Recognition of a carboxymuconolactone decarboxylase family protein by a nanobody

A surface built mainly from helices offers few free backbone groups for hydrogen bonding, so a binder must recognize it largely by the shape and chemistry of its side chains. The site considered here, on a carboxymuconolactone decarboxylase family protein from Pseudonocardiaceae bacterium YIM PH 21723, posed that problem. It combined a short loop, a helical face rich in small residues, a group of aromatic and sulfur-containing side chains, and scattered charges.

Target sequence: MTSSRFEWNTVQPEIGAAMVALSGAVKKAAADVGIDELLLHLIDIRASQLNGCAFCLDMHTREARKAGATDNHLLAVTTWQESPRFSAQERAVLALAEAVTTLGEGYVSDEVYAQAKAEFADDQVAVLIWRATVINSWNRIVLGSRTRIPASHLKD

Starting nanobody (VHH): QVQLQESGGGLVQAGGSLRLSCAASGSGFSFLIMGWYRQAPGKEREFVAGIAILGETEYADSVKGRFTISRDNAKNTVYLQMNSLKPEDTAVYYCAVKILTMRNEGIDFRDGYDYWGQGTQVTVSS

The predicted pose of the binder on its target:
Amino acid sequence: MTSSRFEWNTVQPEIGAAMVALSGAVKKAAADVGIDELLLHLIDIRASQLNGCAFCLDMHTREARKAGATDNHLLAVTTWQESPRFSAQERAVLALAEAVTTLGEGYVSDEVYAQAKAEFADDQVAVLIWRATVINSWNRIVLGSRTRIPASHLKD
Amino acid sequence: QVQLQESGGGLVQAGGSLRLSCAASGSGFSFLIMGWYRQAPGKEREFVAGIAILGETEYADSVKGRFTISRDNAKNTVYLQMNSLKPEDTAVYYCAVKILTMRNEGIDFRDGYDYWGQGTQVTVSS
Repeated sequence: MTSSRFEWNTVQPEIGAAMVALSGAVKKAAADVGIDELLLHLIDIRASQLNGCAFCLDMHTREARKAGATDNHLLAVTTWQESPRFSAQERAVLALAEAVTTLGEGYVSDEVYAQAKAEFADDQVAVLIWRATVINSWNRIVLGSRTRIPASHLKD
Repeated sequence: QVQLQESGGGLVQAGGSLRLSCAASGSGFSFLIMGWYRQAPGKEREFVAGIAILGETEYADSVKGRFTISRDNAKNTVYLQMNSLKPEDTAVYYCAVKILTMRNEGIDFRDGYDYWGQGTQVTVSS
């Protein structure tokens, strides 16, 4: 493993602070409109898997466990389409996280958006898309800076 | 490891002023929040004031209008200007800092401080 390139929280720390504030606004909005915290963690985890962000995946998996997620549930996220462990709501946020992250052909398709609308109110869907956007931004600055998983998290 | 060094405490007459400083040294951290707590004899430690890196502030009701918090981000130093001091302000004043990390989900001035200073005594005589 190479060392980090720079520390985003000391180089241009005011930009980092604005990102933290945006994360906070999204979390507050999610609570205000009644989005379950586990759904936010699933968005964070799936986007981090797709973007290959080891730091973000380690962090968000730990946060999901603190919120009550089981290991079997978390291990199934990478193969969620074939797993029976996910509710209709969970499947809708995972599909949305993938669409926002990859922006493939069709971008965020009408089909994926309709799946979200079947499970969530309009203001909830907006917050879920904001969450997916924010985690993708974090994945990018973490990967760009090569932020390393803390040594304390690597012990078995 | 972050080391916090408070200064500026002392004895002052009621109605007087003091300026506390706290310089943070150690590894190259930036601090989302720098703040001040105080603890009077026989009482629990209480929040006094906090300031975020982008300038947002919060004050305990008991000090609003009398105390002003400020920070110098380049020096990692926080200041507390204490005016119109009362005997009730007598306490040990503690500097505290919250490191800027991705786990900081918003601004919370009253919880989650990572490092604490040793404290500086402020005594207000009547």

All structures and outcomes described here were computed, and none was tested in the laboratory. Residues are numbered sequentially along each chain, without an antibody numbering scheme.

In the starting model, the binder's Ser30 in CDR1 and Ile53 and Leu54 in CDR2 met the target between Asn9 and Ala18. CDR3 contributed Leu100, Met102 and Glu105, the last in a salt bridge with target Lys27. Each step altered the current lead, meaning the best design so far, and was compared with it. All substitutions were in the binder.

1. The first step, G28Y/L32M, changed two CDR1 residues at the rim of the interface. Gly28 had only grazed target Thr10, and Leu32 target Ala17 and Val20. Predicted binding was essentially unchanged, and the starting design was retained. Tyr28 and Met32 remained marginal, while binder Leu100 lost its packing on target Gly16. Neither new side chain appeared to find useful surface to cover.

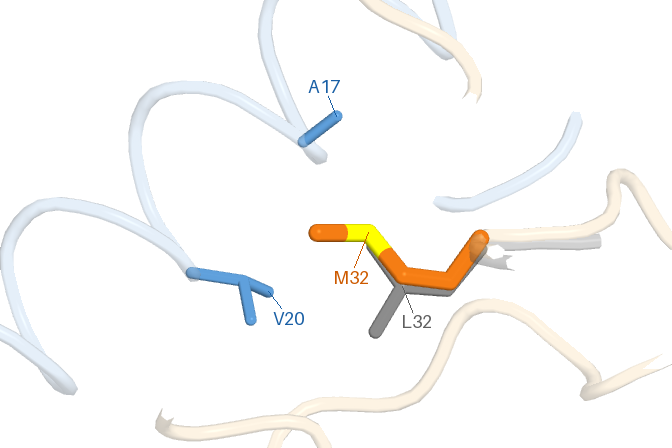
L32M beside target Ala17 and Val20, with the old side chain in gray, the new one in orange and target residues in blue. Here and below, any dashes link polar atoms that lie close in one sampled model; the discussion ignores those that don't recur across predictions.

2. L100R/M102V altered two hydrophobic residues of CDR3. Leu100 had lain against target Trp8, Asn9, Pro13, Gly16, Ala17 and Val20, its backbone hydrogen-bonded to Asn9, and Met102 against target Trp8, Phe55, Cys56, Met59 and Trp138. The variant ranked far worse and could not be placed reliably on the target. Burying a charge on a largely nonpolar surface was a plausible cause, although this step did not separate the two substitutions.

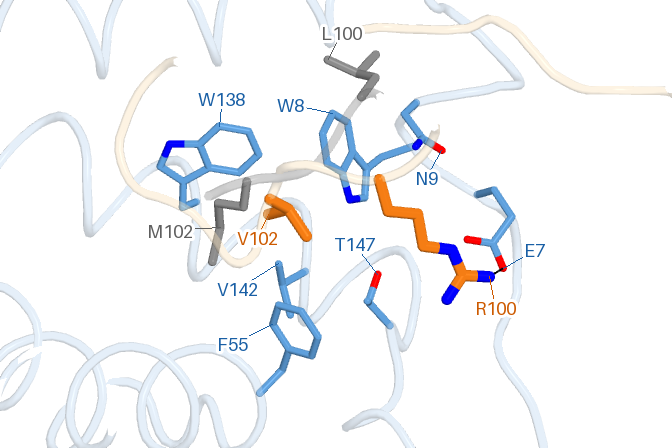
L100R/M102V with target residues including Trp8, Asn9, Phe55 and Trp138.

3. L54G removed the CDR2 side chain that had rested on target Glu14, Ala17 and Ala18. The design came out about level in the prediction and was not adopted. Gly54 made no persistent contact, but binder Leu32 now packed against target Ala17, and binder Asn104 against target Val20. Either the leucine contributed little or these gains offset its loss.

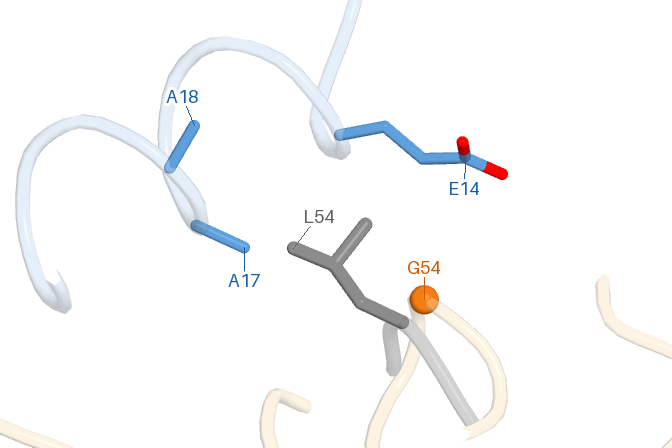
L54G with target Glu14, Ala17 and Ala18.

4. L100V shortened the CDR3 leucine that had spanned the target's loop at Trp8 and Asn9 and its helix from Pro13 to Val20. Predicted binding was reduced. Val100 kept the loop contacts and the backbone hydrogen bond but no longer reached the helix, and binder Leu54 lost its packing on target Ala17 and Ala18. Hydrophobic character alone seemed insufficient without the reach of leucine.

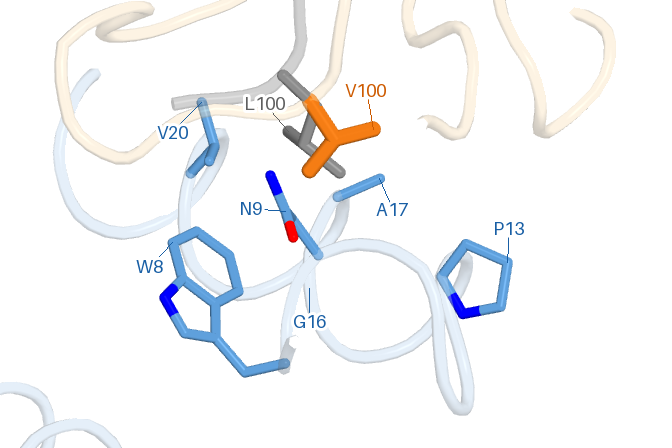
L100V with target Trp8, Asn9, Pro13, Gly16, Ala17 and Val20.

5. S30T/L100V combined the same shortening of Leu100 with a change to Ser30, which had hydrogen-bonded to the backbone of target Asn9 and touched Pro13. This pair came out far behind the current lead in the prediction, and no dependable binding geometry emerged. Because L100V alone had cost less, threonine probably added to the damage, perhaps by crowding the target loop on which Val100 also relied.

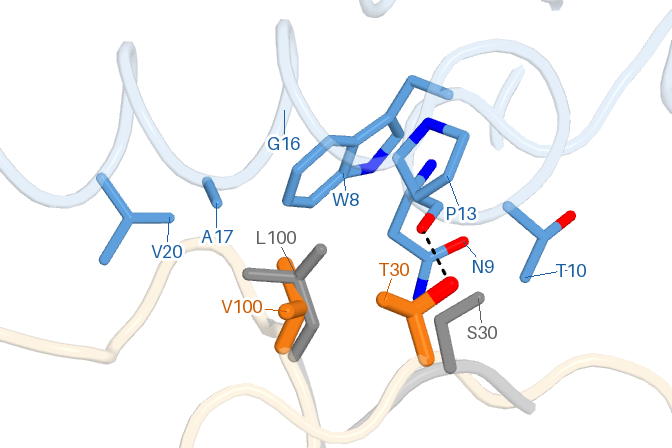
S30T/L100V with target residues including Trp8, Asn9, Thr10 and Pro13.

6. L100Y/M102F put aromatic rings in place of the leucine lying across target Pro13 and Ala17 and the methionine beside target Phe55 and Met59. The change was predicted to diminish binding greatly. The modelled complex was too uncertain for contacts to be assigned. Rigid rings may have fitted poorly where more adaptable chains had sat, but neither substitution could be blamed individually.

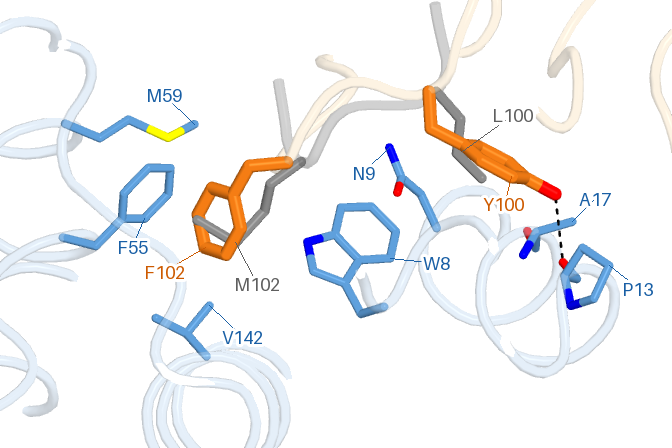
L100Y/M102F with target residues including Trp8, Pro13, Phe55 and Met59.

7. S30P/L54I replaced the serine bonded to the backbone of target Asn9 and the leucine resting on target Glu14, Ala17 and Ala18. The variant ranked about the same, so the current lead stood. Pro30, lacking a hydroxyl, lost the hydrogen bond but still met target Pro13. Ile54 only brushed the helix, and binder Leu32 gained packing on target Ala17. The serine's hydrogen bond thus appeared dispensable in this combination.

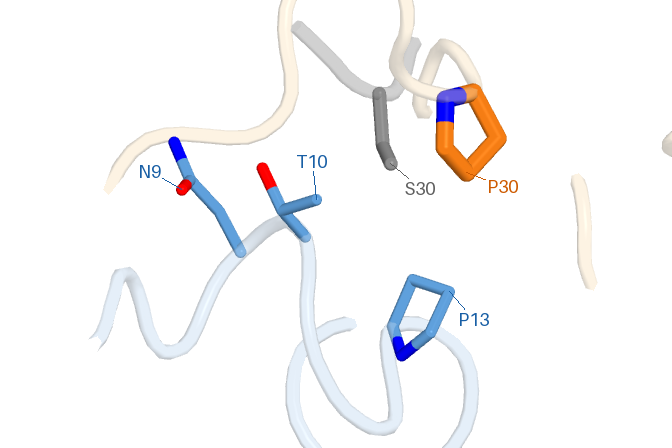
S30P with target Asn9, Thr10 and Pro13.

8. L100H changed only the leucine that bridged target Trp8 and Asn9 and the adjoining helix. Predicted binding was sharply reduced, and the binder had no well-defined position on the target. A flat, polar imidazole was presumably a poor match for this mostly nonpolar surface. A change at position 100 alone could therefore produce a large loss.

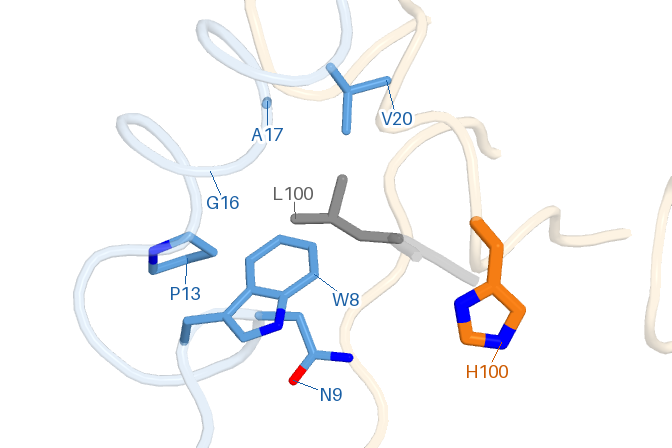
L100H, laid onto the earlier design's pose, with target Trp8, Asn9, Pro13, Gly16, Ala17 and Val20.

9. T101M/M102V changed CDR3 neighbours: Thr101, lightly touching target Trp8 and Val20, and Met102, lodged among target Trp8, Phe55, Cys56, Met59 and Trp138. Predicted binding was about unchanged, and the pair was set aside. Met101 stayed peripheral, while Val102 still reached target Phe55, Met59 and Trp138. Packing shifted elsewhere, and binder Asn104 gained a hydrogen bond to target Asp44. A smaller hydrophobic residue seemed tolerable at 102, pointing to arginine as the likelier problem in step 2.

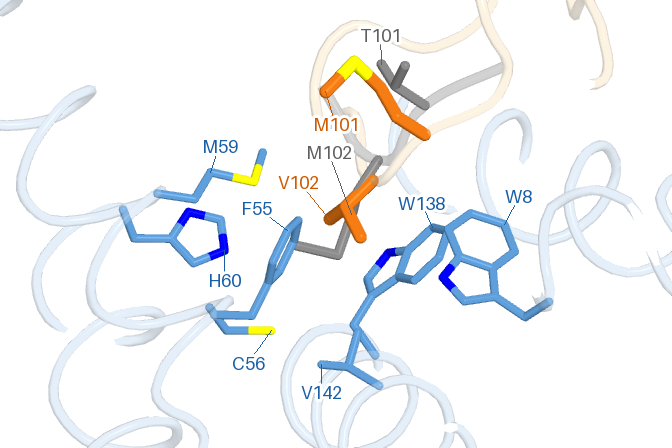
T101M/M102V with target residues including Trp8, Phe55, Cys56, Met59 and Trp138.

10. L32W/L54R enlarged the CDR1 residue that skimmed target Ala17 and Val20 and put a charge on the CDR2 residue covering target Glu14, Ala17 and Ala18. The design ranked about level and was not kept. Trp32 packed against target Ala17, Val20 and Ala21, and Arg54 against Ala17 and Ala18. However, binder Ile53 and Leu100 both lost target Pro13, and Leu100 also lost Gly16, suggesting that contact had mainly been redistributed.

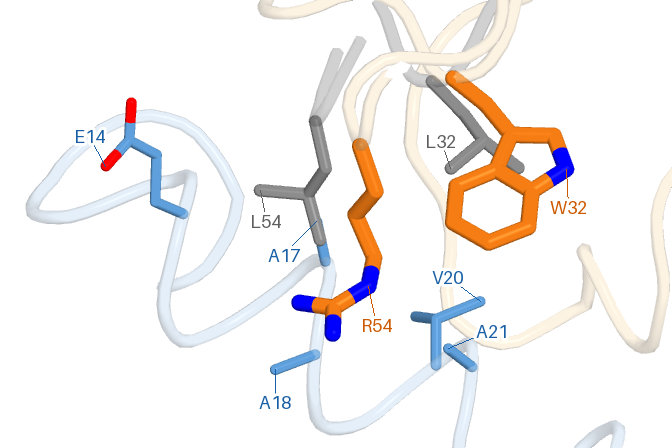
L32W/L54R with target Glu14, Ala17, Ala18, Val20 and Ala21.

11. L54Y placed a phenol ring where leucine had met target Glu14, Ala17 and Ala18. It came out behind in the prediction. Yet Tyr54 preserved that packing and added hydrogen bonds to the backbone of target Glu14 and Ala18, while binder Leu32 gained contact with target Ala17. These contacts did not explain the loss.

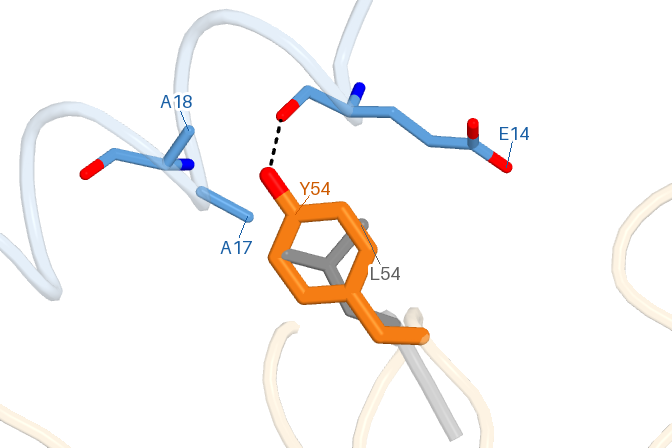
L54Y with target Glu14, Ala17 and Ala18.

12. N104S trimmed a polar CDR3 residue that had scarcely reached target Val20. Predicted binding was effectively unchanged, leaving the starting design as the current lead. Ser104 was equally peripheral. Binder Arg103 gained a salt bridge to target Glu63, whereas binder Leu100 and Glu105 lost packing on target Gly16 and Lys27, respectively, changes that may have cancelled out.

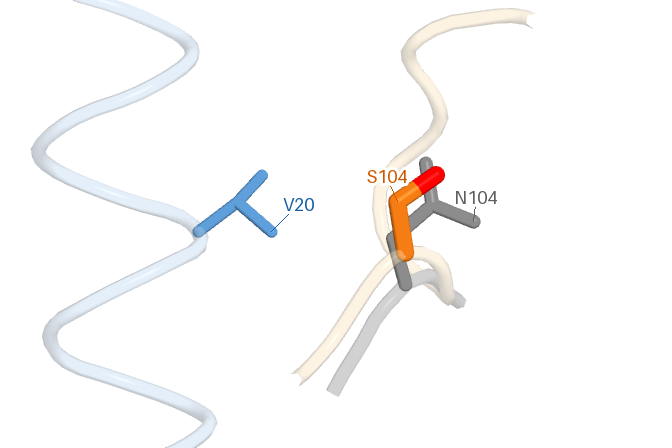
N104S with target Val20.

13. R103E reversed the charge of a CDR3 residue that had made only glancing contact with target Met59. Predicted binding was improved, and the variant became the current lead. Glu103 now packed against that methionine. The shorter side chain may have settled there more easily, or its charge may have favored a suitable loop conformation, since no new salt bridge to the target appeared.

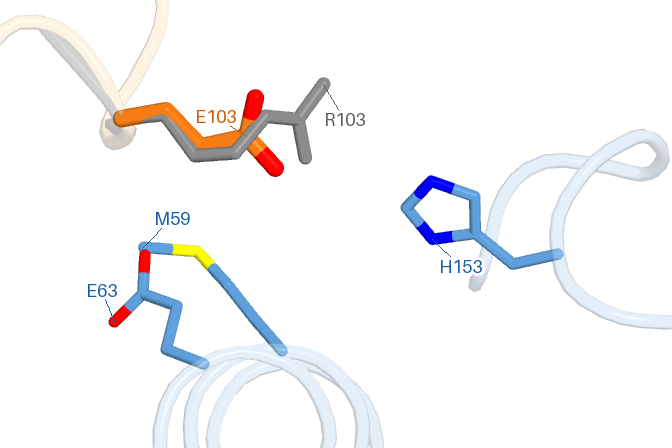
R103E with target Met59, Glu63 and His153.

14. With Glu103 carried forward, L54F again replaced the leucine on target Glu14, Ala17 and Ala18. The design ranked worse. Phe54 kept the same partners, and binder Leu32 and Ile53 gained packing on target Ala17 and Glu14, respectively, so the contacts offered no explanation. Since designs with glycine, isoleucine or arginine here had held level, the difficulty seemed particular to aromatic rings.

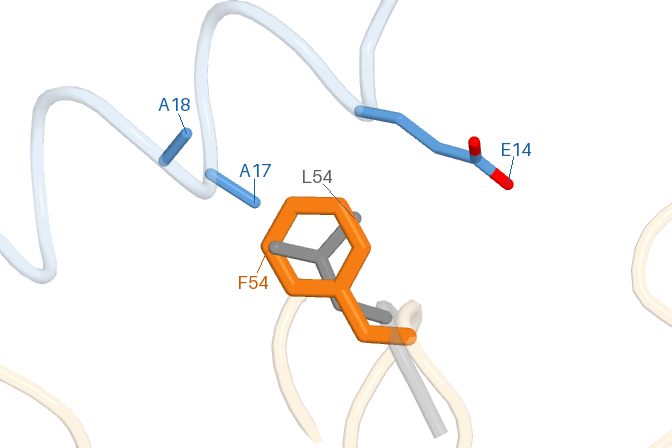
L54F with target Glu14, Ala17 and Ala18.

15. G28K/A52S changed the CDR1 glycine that grazed target Thr10 and a CDR2 alanine with no lasting target contact. The pair was predicted to boost binding, and both substitutions joined R103E in the current lead. Lys28 lightly touched target Glu7 and Thr10, and Ser52 stayed out of contact. Binder Leu32 gained target Ala17 as binder Leu54 lost Ala18. Attraction between the lysine and target Glu7 was one possible cause, but an indirect effect of the serine could not be excluded.

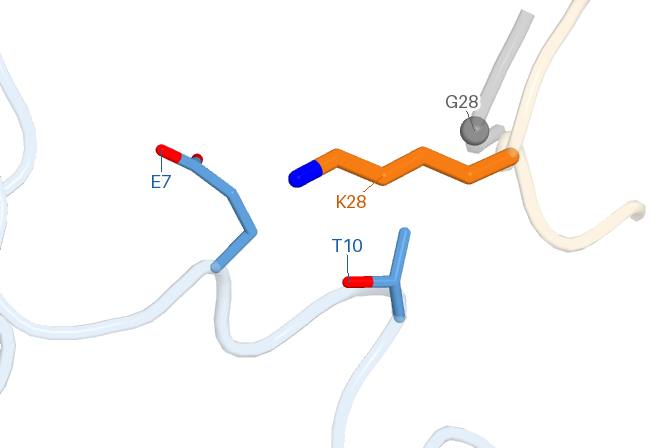
G28K with target Glu7 and Thr10.

16. G106Y added a large side chain to a CDR3 glycine whose backbone had hydrogen-bonded to that of target Val20. The variant came out far behind in the prediction. That bond disappeared, Tyr106 lay against target Gly24, and binder Asn73 formed a hydrogen bond to target Glu14. Glycine probably allowed a close approach or a backbone conformation that tyrosine could not.

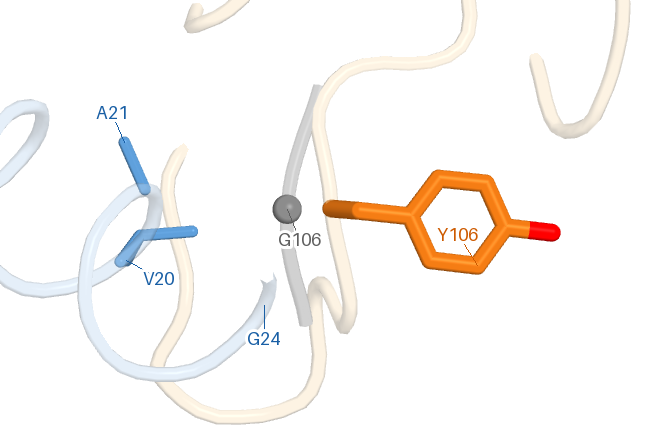
G106Y with target Val20, Ala21 and Gly24.

17. I33V/N104L/D111S altered Asn104, which in the current lead packed against target Val20, together with Ile33 in CDR1 and Asp111 in CDR3, neither in steady contact with the target. The design ranked better, and all three substitutions were kept. Leu104 packed against target Ile135, while Val33 and Ser111 remained off the interface. Binder Lys28 gained a salt bridge to target Glu7. In exchange, binder Glu103 lost its packing on target Met59, Glu105 a salt bridge to target Arg131, and Gly106 its hydrogen bond to target Val20. The new hydrophobic pairing plausibly helped, although no variant isolated it.

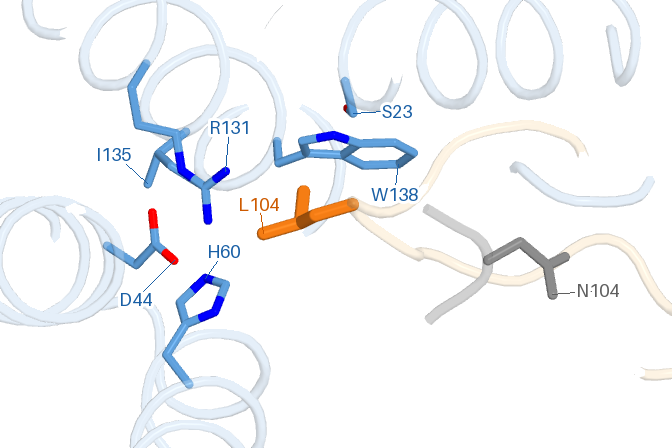
N104L, with the old binder laid onto the new pose, among target residues including Asp44, Arg131, Ile135 and Trp138.

The best design overall was the product of step 17. It carried G28K/I33V/A52S/R103E/N104L/D111S, ranked far better than the starting nanobody, and had a confidently predicted interface.

Final sequence: QVQLQESGGGLVQAGGSLRLSCAASGSKFSFLVMGWYRQAPGKEREFVAGISILGETEYADSVKGRFTISRDNAKNTVYLQMNSLKPEDTAVYYCAVKILTMELEGIDFRSGYDYWGQGTQVTVSS

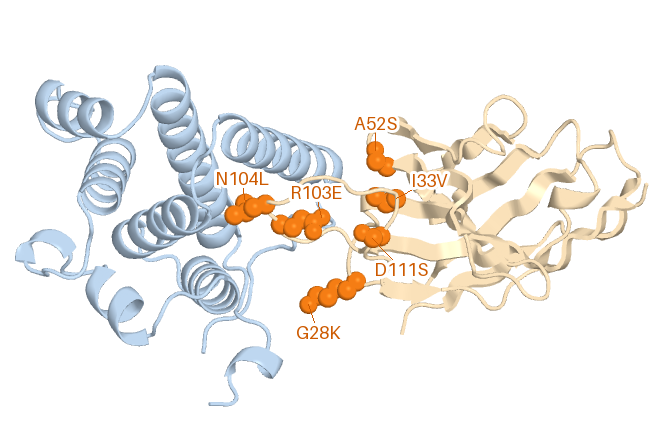
The whole final complex, with the target in pale blue, the binder in pale orange and side chains that differ from the start as orange spheres.

The predictions favored a binder anchored by aliphatic side chains in CDR3. Leu100, spanning the target's loop at Trp8 and Asn9 and its helix at Pro13 and Ala17, was the clearest requirement, as every design that replaced it fell behind. Met102 covered target Phe55, Cys56, Met59 and Trp138, although valine was tolerated there alongside T101M. Leu104, introduced with two other substitutions, extended the nonpolar contact to target Ile135.

Around this core, the predictions preferred glutamate to arginine at binder position 103, and the best model paired binder Lys28 with target Glu7 and binder Glu105 with target Lys27. The binder's Phe29 and Ser30 lay along the target loop, and its Leu32, Ile53 and Leu54 along the adjoining helix, where positions 32 and 54 accepted varied side chains without predicted gain. The changes to avoid were a shorter, charged or aromatic residue at 100, especially valine combined with Thr30, an aromatic ring at 54, and a bulky residue such as tyrosine in place of Gly106.